User: The target is a sulfurtransferase TusA family protein from Vibrio, possibly just one domain of it: MADNLLDLRSERCPMALLLAKRFIKKHTSNTMIGILVQDKSSCHDIERYIKAQGFAYSIEHDEGECLISLKKDN
The starting binder is a nanobody: QVQLVESGGGLAQAGGSLRLSCAASGRTLSFYVVAWFRQPPGKEREFVAAGRFALGITYYADSVKGRFTISRDNAKNTVYLQMNSLKPEDTAVYYCAAVRYQLSRTEEDYDYWGQGTQVTVSS

Computed backbone of the complex, before any changes:
């Protein structure tokens, strides 16, 4: 099954942000993607990037993990 | 821990419709894949449908594609299986299952299961 979830729970800054940027860039417009992060600073940095790009997104927290769901629209 | 409770099963005529509900408690389903499985009489449990609703991703068994729809009501933390154009071969106990992170057709990959709800479709 195809899945658009990038699991970055084992990553920290700055690698987590770099990997998230690469993943977001390789997906086409109108695609929902998810990014799963455990490092709080990485979650913050990724959110800042997504916000600056103007993507619609949401963030949920559960059990110390951060799930960022975003729609890549232009 | 996630607790799952199915409802909405019952008797239907061939060509009819039913909607099953899977109410979750304990945790938000956003981090989970939720699936429906079914066990027809005298047969092994088989995959029906699955979803990663945070991302709008759904999958269906070929036998139900175009007739069944899996969906989620975020406000109620509830997953539905809308079953249209029902056939006698859809008769089964339907189970809701959940697992954190994995998108799978394989029942062994699912950690949390409901009790099941009987669906009977008469000809």
């Amino acid at each position: 099954m195809a899945d658009n979830l990038l699991d970055l729970r084992s990553e920290r800054c700055p690698m987590a942000l770099l990997l998230a940027k690469r993943f977001i860039k390789k997906h086409t417009s109108n695609t929902m993607i998810g990014i799963l992060v455990q490092d709080k600073s990485s979650c913050h940095d990724i959110e800042r990037y997504i916000k600056a790009q103007g993507f619609a997104y949401s963030i949920e927290h559960d059990e110390g993990e951060c799930l960022i769901s975003l729609k890549k629209d232009n | 821990q996630v607790q799952l409770v199915e409802s909405g099963g019952g008797l239907a005529q061939a060509g009819g419709s039913l909607r099953l509900s899977c109410a979750a408690s304990g945790r938000t389903l956003s981090f989970y894949v939720v699936a429906w499985f079914r066990q027809p009489p005298g047969k092994e449990r088989e995959f029906v449908a699955a979803g990663r609703f945070a991302l709008g991703i759904t999958y269906y068994a070929d036998s139900v594609k175009g007739r069944f729809t899996i969906s989620r009501d975020n406000a109620k933390n509830t997953v539905y299986l809308q079953m249209n154009s029902l056939k006698p071969e859809d008769t089964a106990v339907y189970y809701c299952a959940a697992v954190r992170y994995q998108l799978s057709r394989t029942e062994e990959d699912y950690d949390y299961w409901g009790q099941g709800t009987q669906v009977t479709v008469s000809s």
Where do they meet?

Expert: The site spans the target's N-terminal residues, Arg9, and a strand surface including Leu36 and Leu67, beside the acidic Glu60, Asp62, Glu63 and Glu65. The binder's CDR2 lies mainly against the N-terminal end, CDR1 faces the acidic stretch, and CDR3 reaches both. Numbering is sequential along each chain, without an antibody scheme. All structures and outcomes here are computed, not measured, so real binding may differ.

User: What does p.Leu103Pro + p.Arg105His do to the binder?

Expert: Predicted binding is stronger, and this variant becomes the running best. Both positions are in CDR3 and keep their partners: 103 lies against the target's Met1 and Asp3, and 105 against Met1. Proline may stiffen the loop, but the contacts don't explain the gain, and neither change can be credited alone.

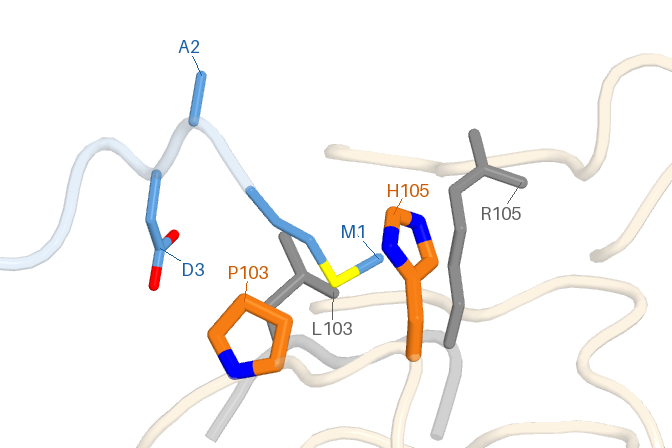
Changes p.Leu103Pro + p.Arg105His beside the target's Met1, Ala2 and Asp3, with old side chains gray, new ones orange and target residues blue. The close-ups each come from a single predicted structure, whose polar contacts are dashed; only those that persist from model to model count as bonds in the text.

User: And p.Phe31Arg, in CDR1?

Expert: The predicted effect is strongly negative. Phe31 nestles among the target's Leu36, Leu67, Cys66 and the stretch from Glu60 to Asp62, along with Glu65. With arginine, no reliable bound arrangement emerges. Despite the nearby acids, this spot probably needs a flat, nonpolar ring more than a positive charge.

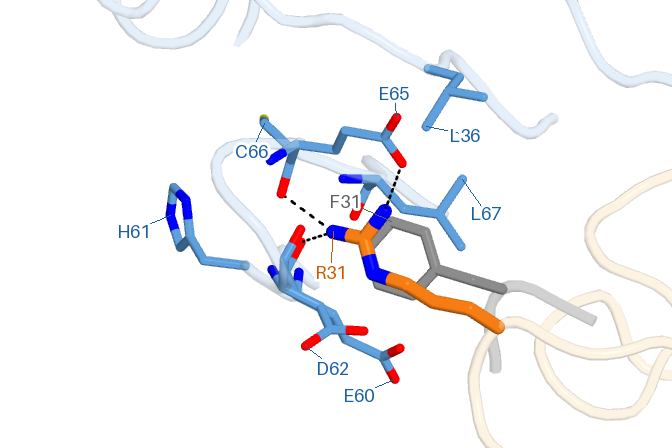
Change p.Phe31Arg among target residues including Leu36, Glu60, Glu65 and Leu67.

User: What about p.Tyr59Trp, in CDR2?

Expert: Predicted binding is much stronger, making this the new running best. Tyr59 rests against the target's Met1 and Ala2 and hydrogen-bonds to the Ala2 backbone. Tryptophan keeps all that and also reaches Asp3, so its broader ring plausibly covers the N-terminus better.

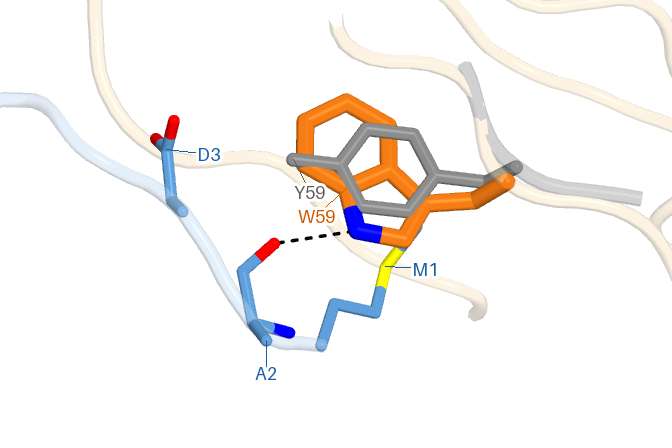
Change p.Tyr59Trp with the target's Met1, Ala2 and Asp3.

User: How does p.Ala54Phe fare?

Expert: Its predicted effect is negative, so alanine stays. In CDR2, Ala54 only grazes the target's Met32, Leu67 and Ser69, whereas phenylalanine presses against Glu60, Leu67 and Ser69. The extra contact doesn't pay, perhaps because the ring crowds the acidic Glu60.

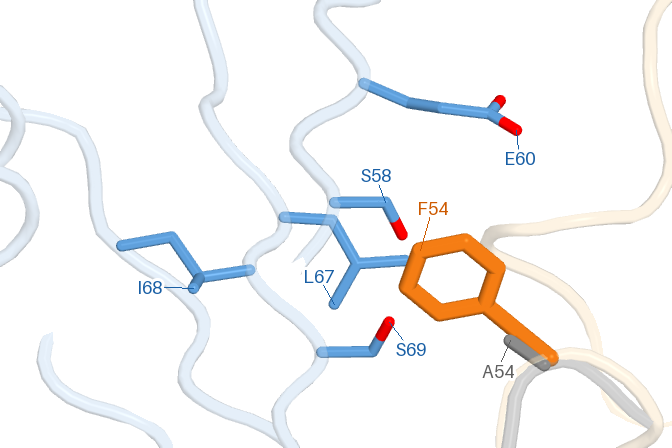
Change p.Ala54Phe near the target's Glu60, Leu67 and Ser69.

User: What happens with p.Trp59Tyr + p.His105Tyr?

Expert: Predicted binding is weaker than for the running best. Restoring tyrosine at 59 gives up the contact with the target's Asp3, while Tyr105 touches Met1 just as histidine does. The earlier comparison at 59 makes that reversal the likely cause, though the effect of Tyr105 isn't isolated.

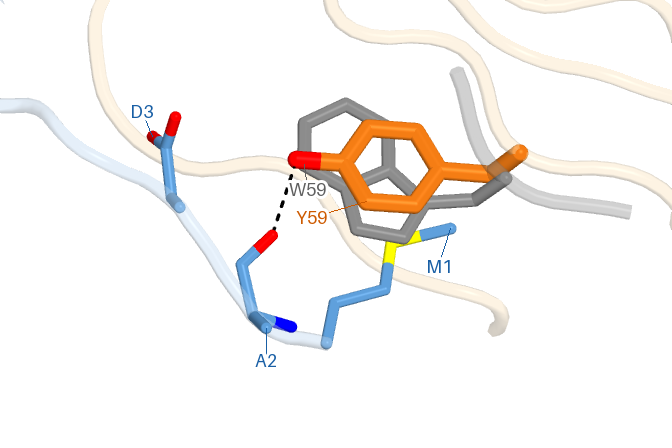
Change p.Trp59Tyr beside the target's Met1, Ala2 and Asp3.

User: And p.Arg100Asn, in CDR3?

Expert: This has a large negative predicted effect. Arg100 forms salt bridges with the target's Asp62, Glu63 and Glu65 and a hydrogen bond to the Asp62 backbone. The short, neutral asparagine bonds to the target's Arg9 instead.

Other binder residues shift too: Arg27 loses its salt bridges to Asp62 and Glu63, Ser30 moves from Glu60 to Asp62, and Lys76 pairs with Glu60. Arg100 thus appears to hold the binder in register on the acidic patch.

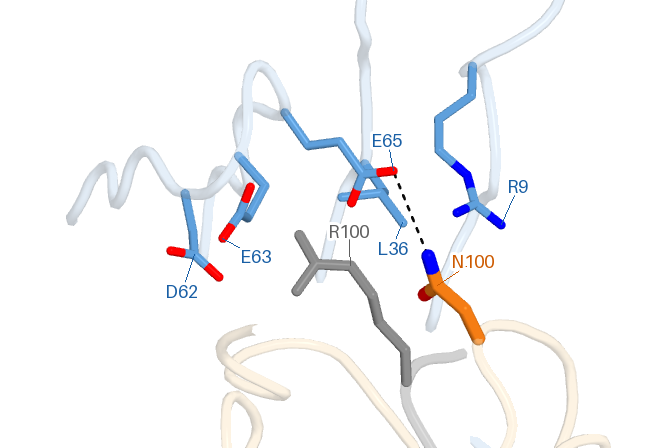
Change p.Arg100Asn with the target's Arg9, Asp62, Glu63 and Glu65.

User: What does p.Ser30His do?

Expert: Predicted binding becomes much weaker. In CDR1, Ser30 hydrogen-bonds to the target's Glu60. Histidine merely leans against that residue, and the neighboring binder residue Phe31 loses touch with the target's Cys66. A small hydroxyl seems to fit where a ring does not.

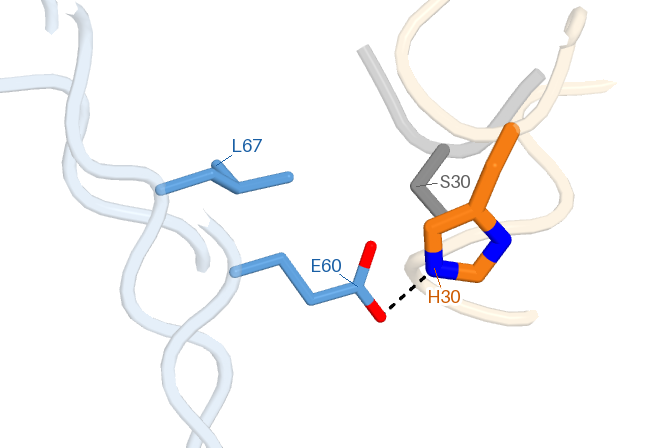
Change p.Ser30His near the target's Glu60 and Leu67.

User: How about p.Trp59Tyr + p.Arg100Lys?

Expert: Together they have a strongly negative predicted effect. Lysine keeps the positive charge, but of arginine's links to the target it retains only the Glu65 salt bridge. The binder's Tyr59 and Ile57 both lose contact with the target's Asp3. Arginine's branched tip probably spans the acids better than lysine's amine, but the reversal at 59 is unfavorable in itself, so the loss can't be assigned to lysine alone.

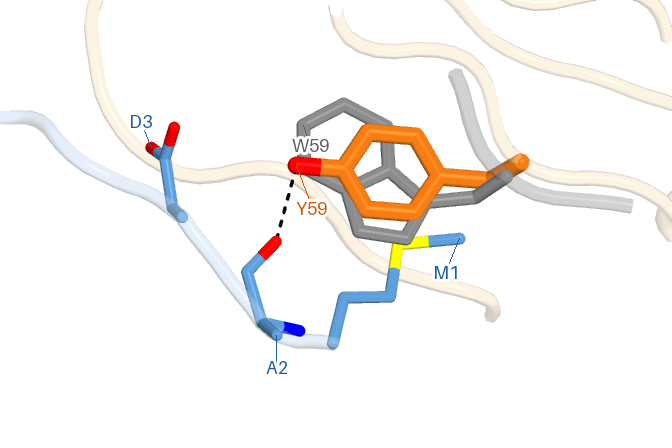
Change p.Trp59Tyr against the target's Met1, Ala2 and Asp3.

User: What is the outcome of p.Ser30Phe?

Expert: Weaker predicted binding. Phenylalanine lies against the target's Glu60 and Leu67 but cannot make serine's hydrogen bond to Glu60. Both rings tried here lose that bond, which suggests it matters. The Leu67 contact may be why phenylalanine costs less than histidine.

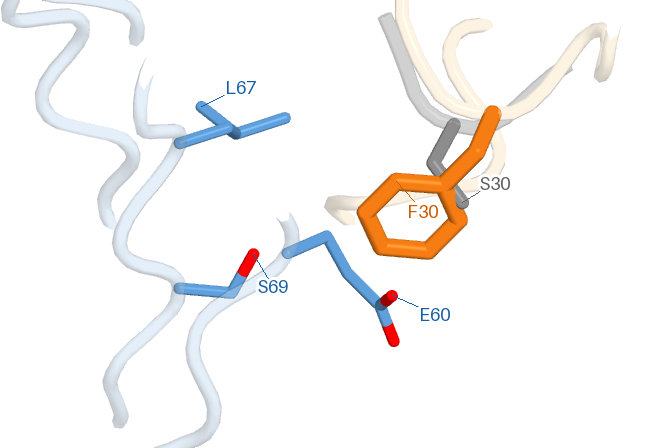
Change p.Ser30Phe with the target's Glu60, Leu67 and Ser69.

User: And p.Tyr101Arg, in CDR3?

Expert: The predicted effect is negative. Tyr101 hydrogen-bonds to the target's Arg9 and Glu65 while resting against both and Leu36. Arginine only brushes Arg9. The binder's Arg100 also ends up near that like charge and loses its bond to the target's Asp62 backbone, while Ile57 leaves Asp3. Tyrosine may therefore both grip the target and help position its neighbor.

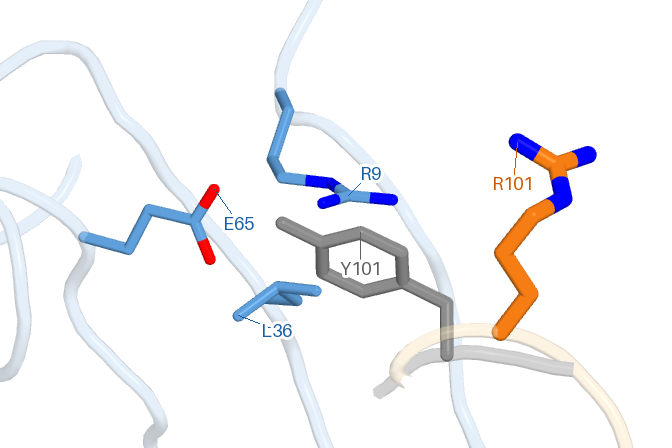
Change p.Tyr101Arg beside the target's Arg9, Leu36 and Glu65.

User: What follows from p.Arg27Gln + p.Tyr101Asn?

Expert: Predicted binding is weaker with this pair. In CDR1, Arg27 forms salt bridges with the target's Asp62 and Glu63, which neutral glutamine scarcely reaches. Asn101 gives up tyrosine's bonds and packing, keeping just a faint contact with the target's Arg9, and the binder's Arg100 again sits near that positive charge. Either change could account for the loss.

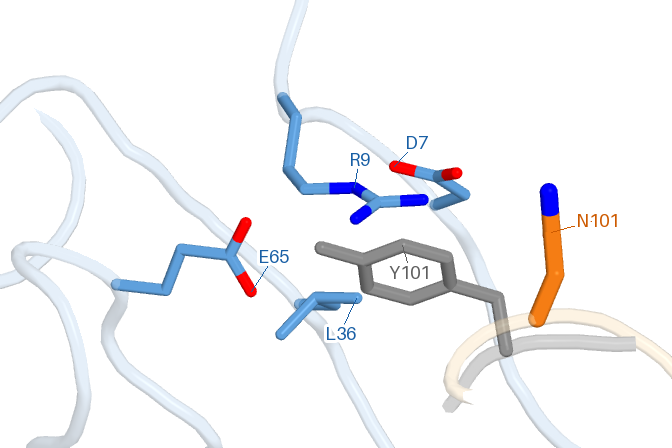
Change p.Tyr101Asn near the target's Asp7, Arg9, Leu36 and Glu65.

User: What about p.Phe31Lys + p.Leu55His?

Expert: The predicted effect is large and negative, and the model cannot place this variant with confidence. Phe31 normally sits by the target's Leu36 and Leu67, and Leu55, in CDR2, covers its Asn4, Leu5, Ile33 and Gly34. Both changes put polar groups on partly nonpolar surfaces. The result echoes arginine at 31, so it says little about histidine at 55 alone.

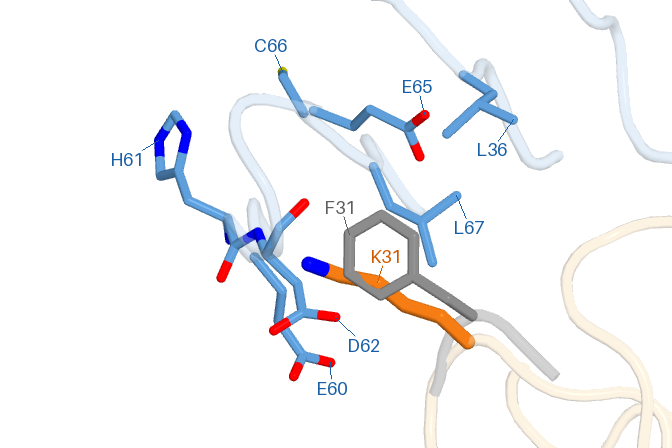
Change p.Phe31Lys, laid onto the earlier design's pose, with target residues including Leu36, Glu60, Glu65 and Leu67.

User: How does p.His105Leu compare?

Expert: Predicted binding is essentially unchanged, and the running best keeps histidine. Leucine touches the target's Met1, as every residue tried at 105 does, so this contact seems undemanding about chemistry.

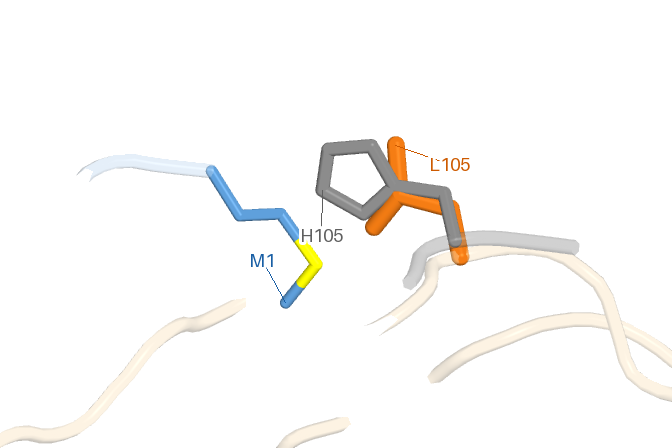
Change p.His105Leu next to the target's Met1.

User: And p.Tyr101Gln?

Expert: This variant has weaker predicted binding. Glutamine makes no lasting contact with the target, giving up tyrosine's hold on Arg9, Leu36 and Glu65. The binder's Arg100 again lies near the target's Arg9 and loses its bond to the Asp62 backbone. Across the replacements at 101, polarity alone appears insufficient without the ring.

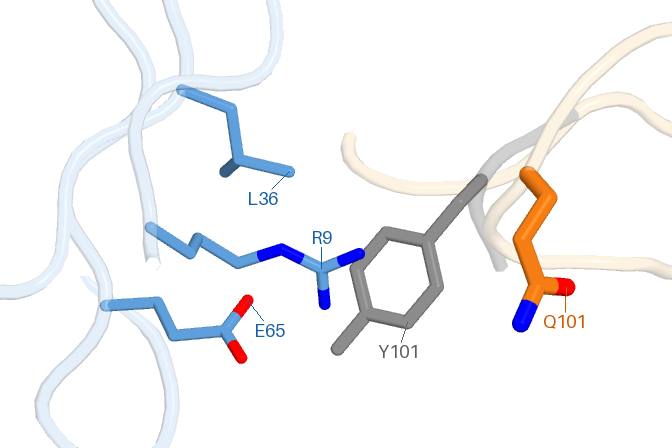
Change p.Tyr101Gln with the target's Arg9, Leu36 and Glu65.

User: What does p.Val99Ile do?

Expert: The predicted effect is neutral, and valine stays. Neither residue at this CDR3 position touches the target consistently, so the extra methyl group presumably has little to act on.

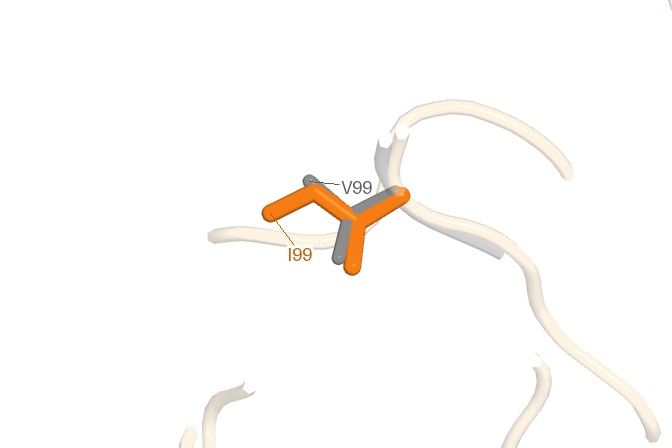
Change p.Val99Ile, with no target residue close enough to be drawn.

User: And p.Arg52Phe, in CDR2?

Expert: Predicted binding is far weaker. Arg52 forms a salt bridge with the target's Asp3 and lies along Asp3 and Leu5, whereas phenylalanine only skims Leu5. The binder's Tyr101 gains contact with Leu5, but Phe31 loses the target's Leu36 and Cys66, and framework residue Phe47 loses Met1. The salt bridge probably helps seat the wider interface.

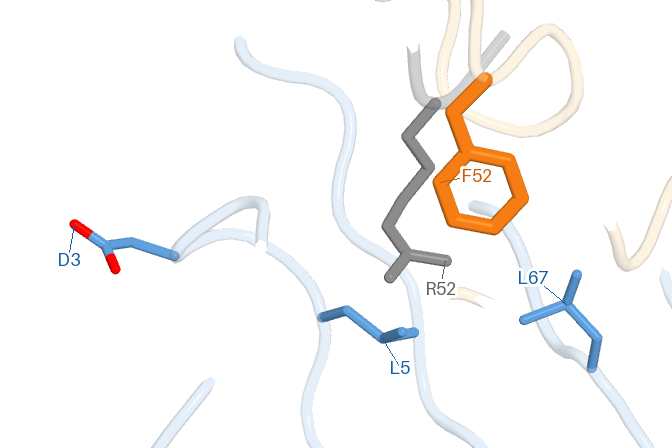
Change p.Arg52Phe near the target's Asp3, Leu5 and Leu67.

User: Which design is best overall?

Expert: The one carrying p.Tyr59Trp + p.Leu103Pro + p.Arg105His, with a confidently modelled interface and much stronger predicted binding than the start: QVQLVESGGGLAQAGGSLRLSCAASGRTLSFYVVAWFRQPPGKEREFVAAGRFALGITWYADSVKGRFTISRDNAKNTVYLQMNSLKPEDTAVYYCAAVRYQPSHTEEDYDYWGQGTQVTVSS

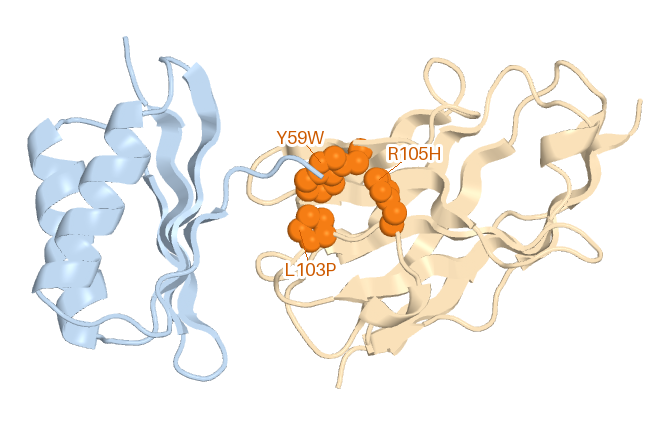
The whole final complex, with the target pale blue, the binder pale orange and side chains that differ from the start as orange spheres.

User: So what does this target want from a binder?

Expert: The predictions favor arginines at binder positions 52 and 100, facing the target's Asp3 and its Asp62, Glu63 and Glu65 patch. Between those regions, they favor phenylalanine at 31 against the target's Leu36 and Leu67, a small hydrogen-bonding serine at 30 for Glu60, and tyrosine at 101 linking Arg9, Leu36 and Glu65.

Over the target's N-terminus, they favor tryptophan at 59, with Pro103 and His105 supported only as a pair. The binder's Arg27 and Leu55 make fitting contacts but are never changed alone, while 99 and 105 show some tolerance. The predictions argue against positive charge at 31, rings at 30 or 54, polar substitutes for Tyr101, and removing the charge at 52 or 100.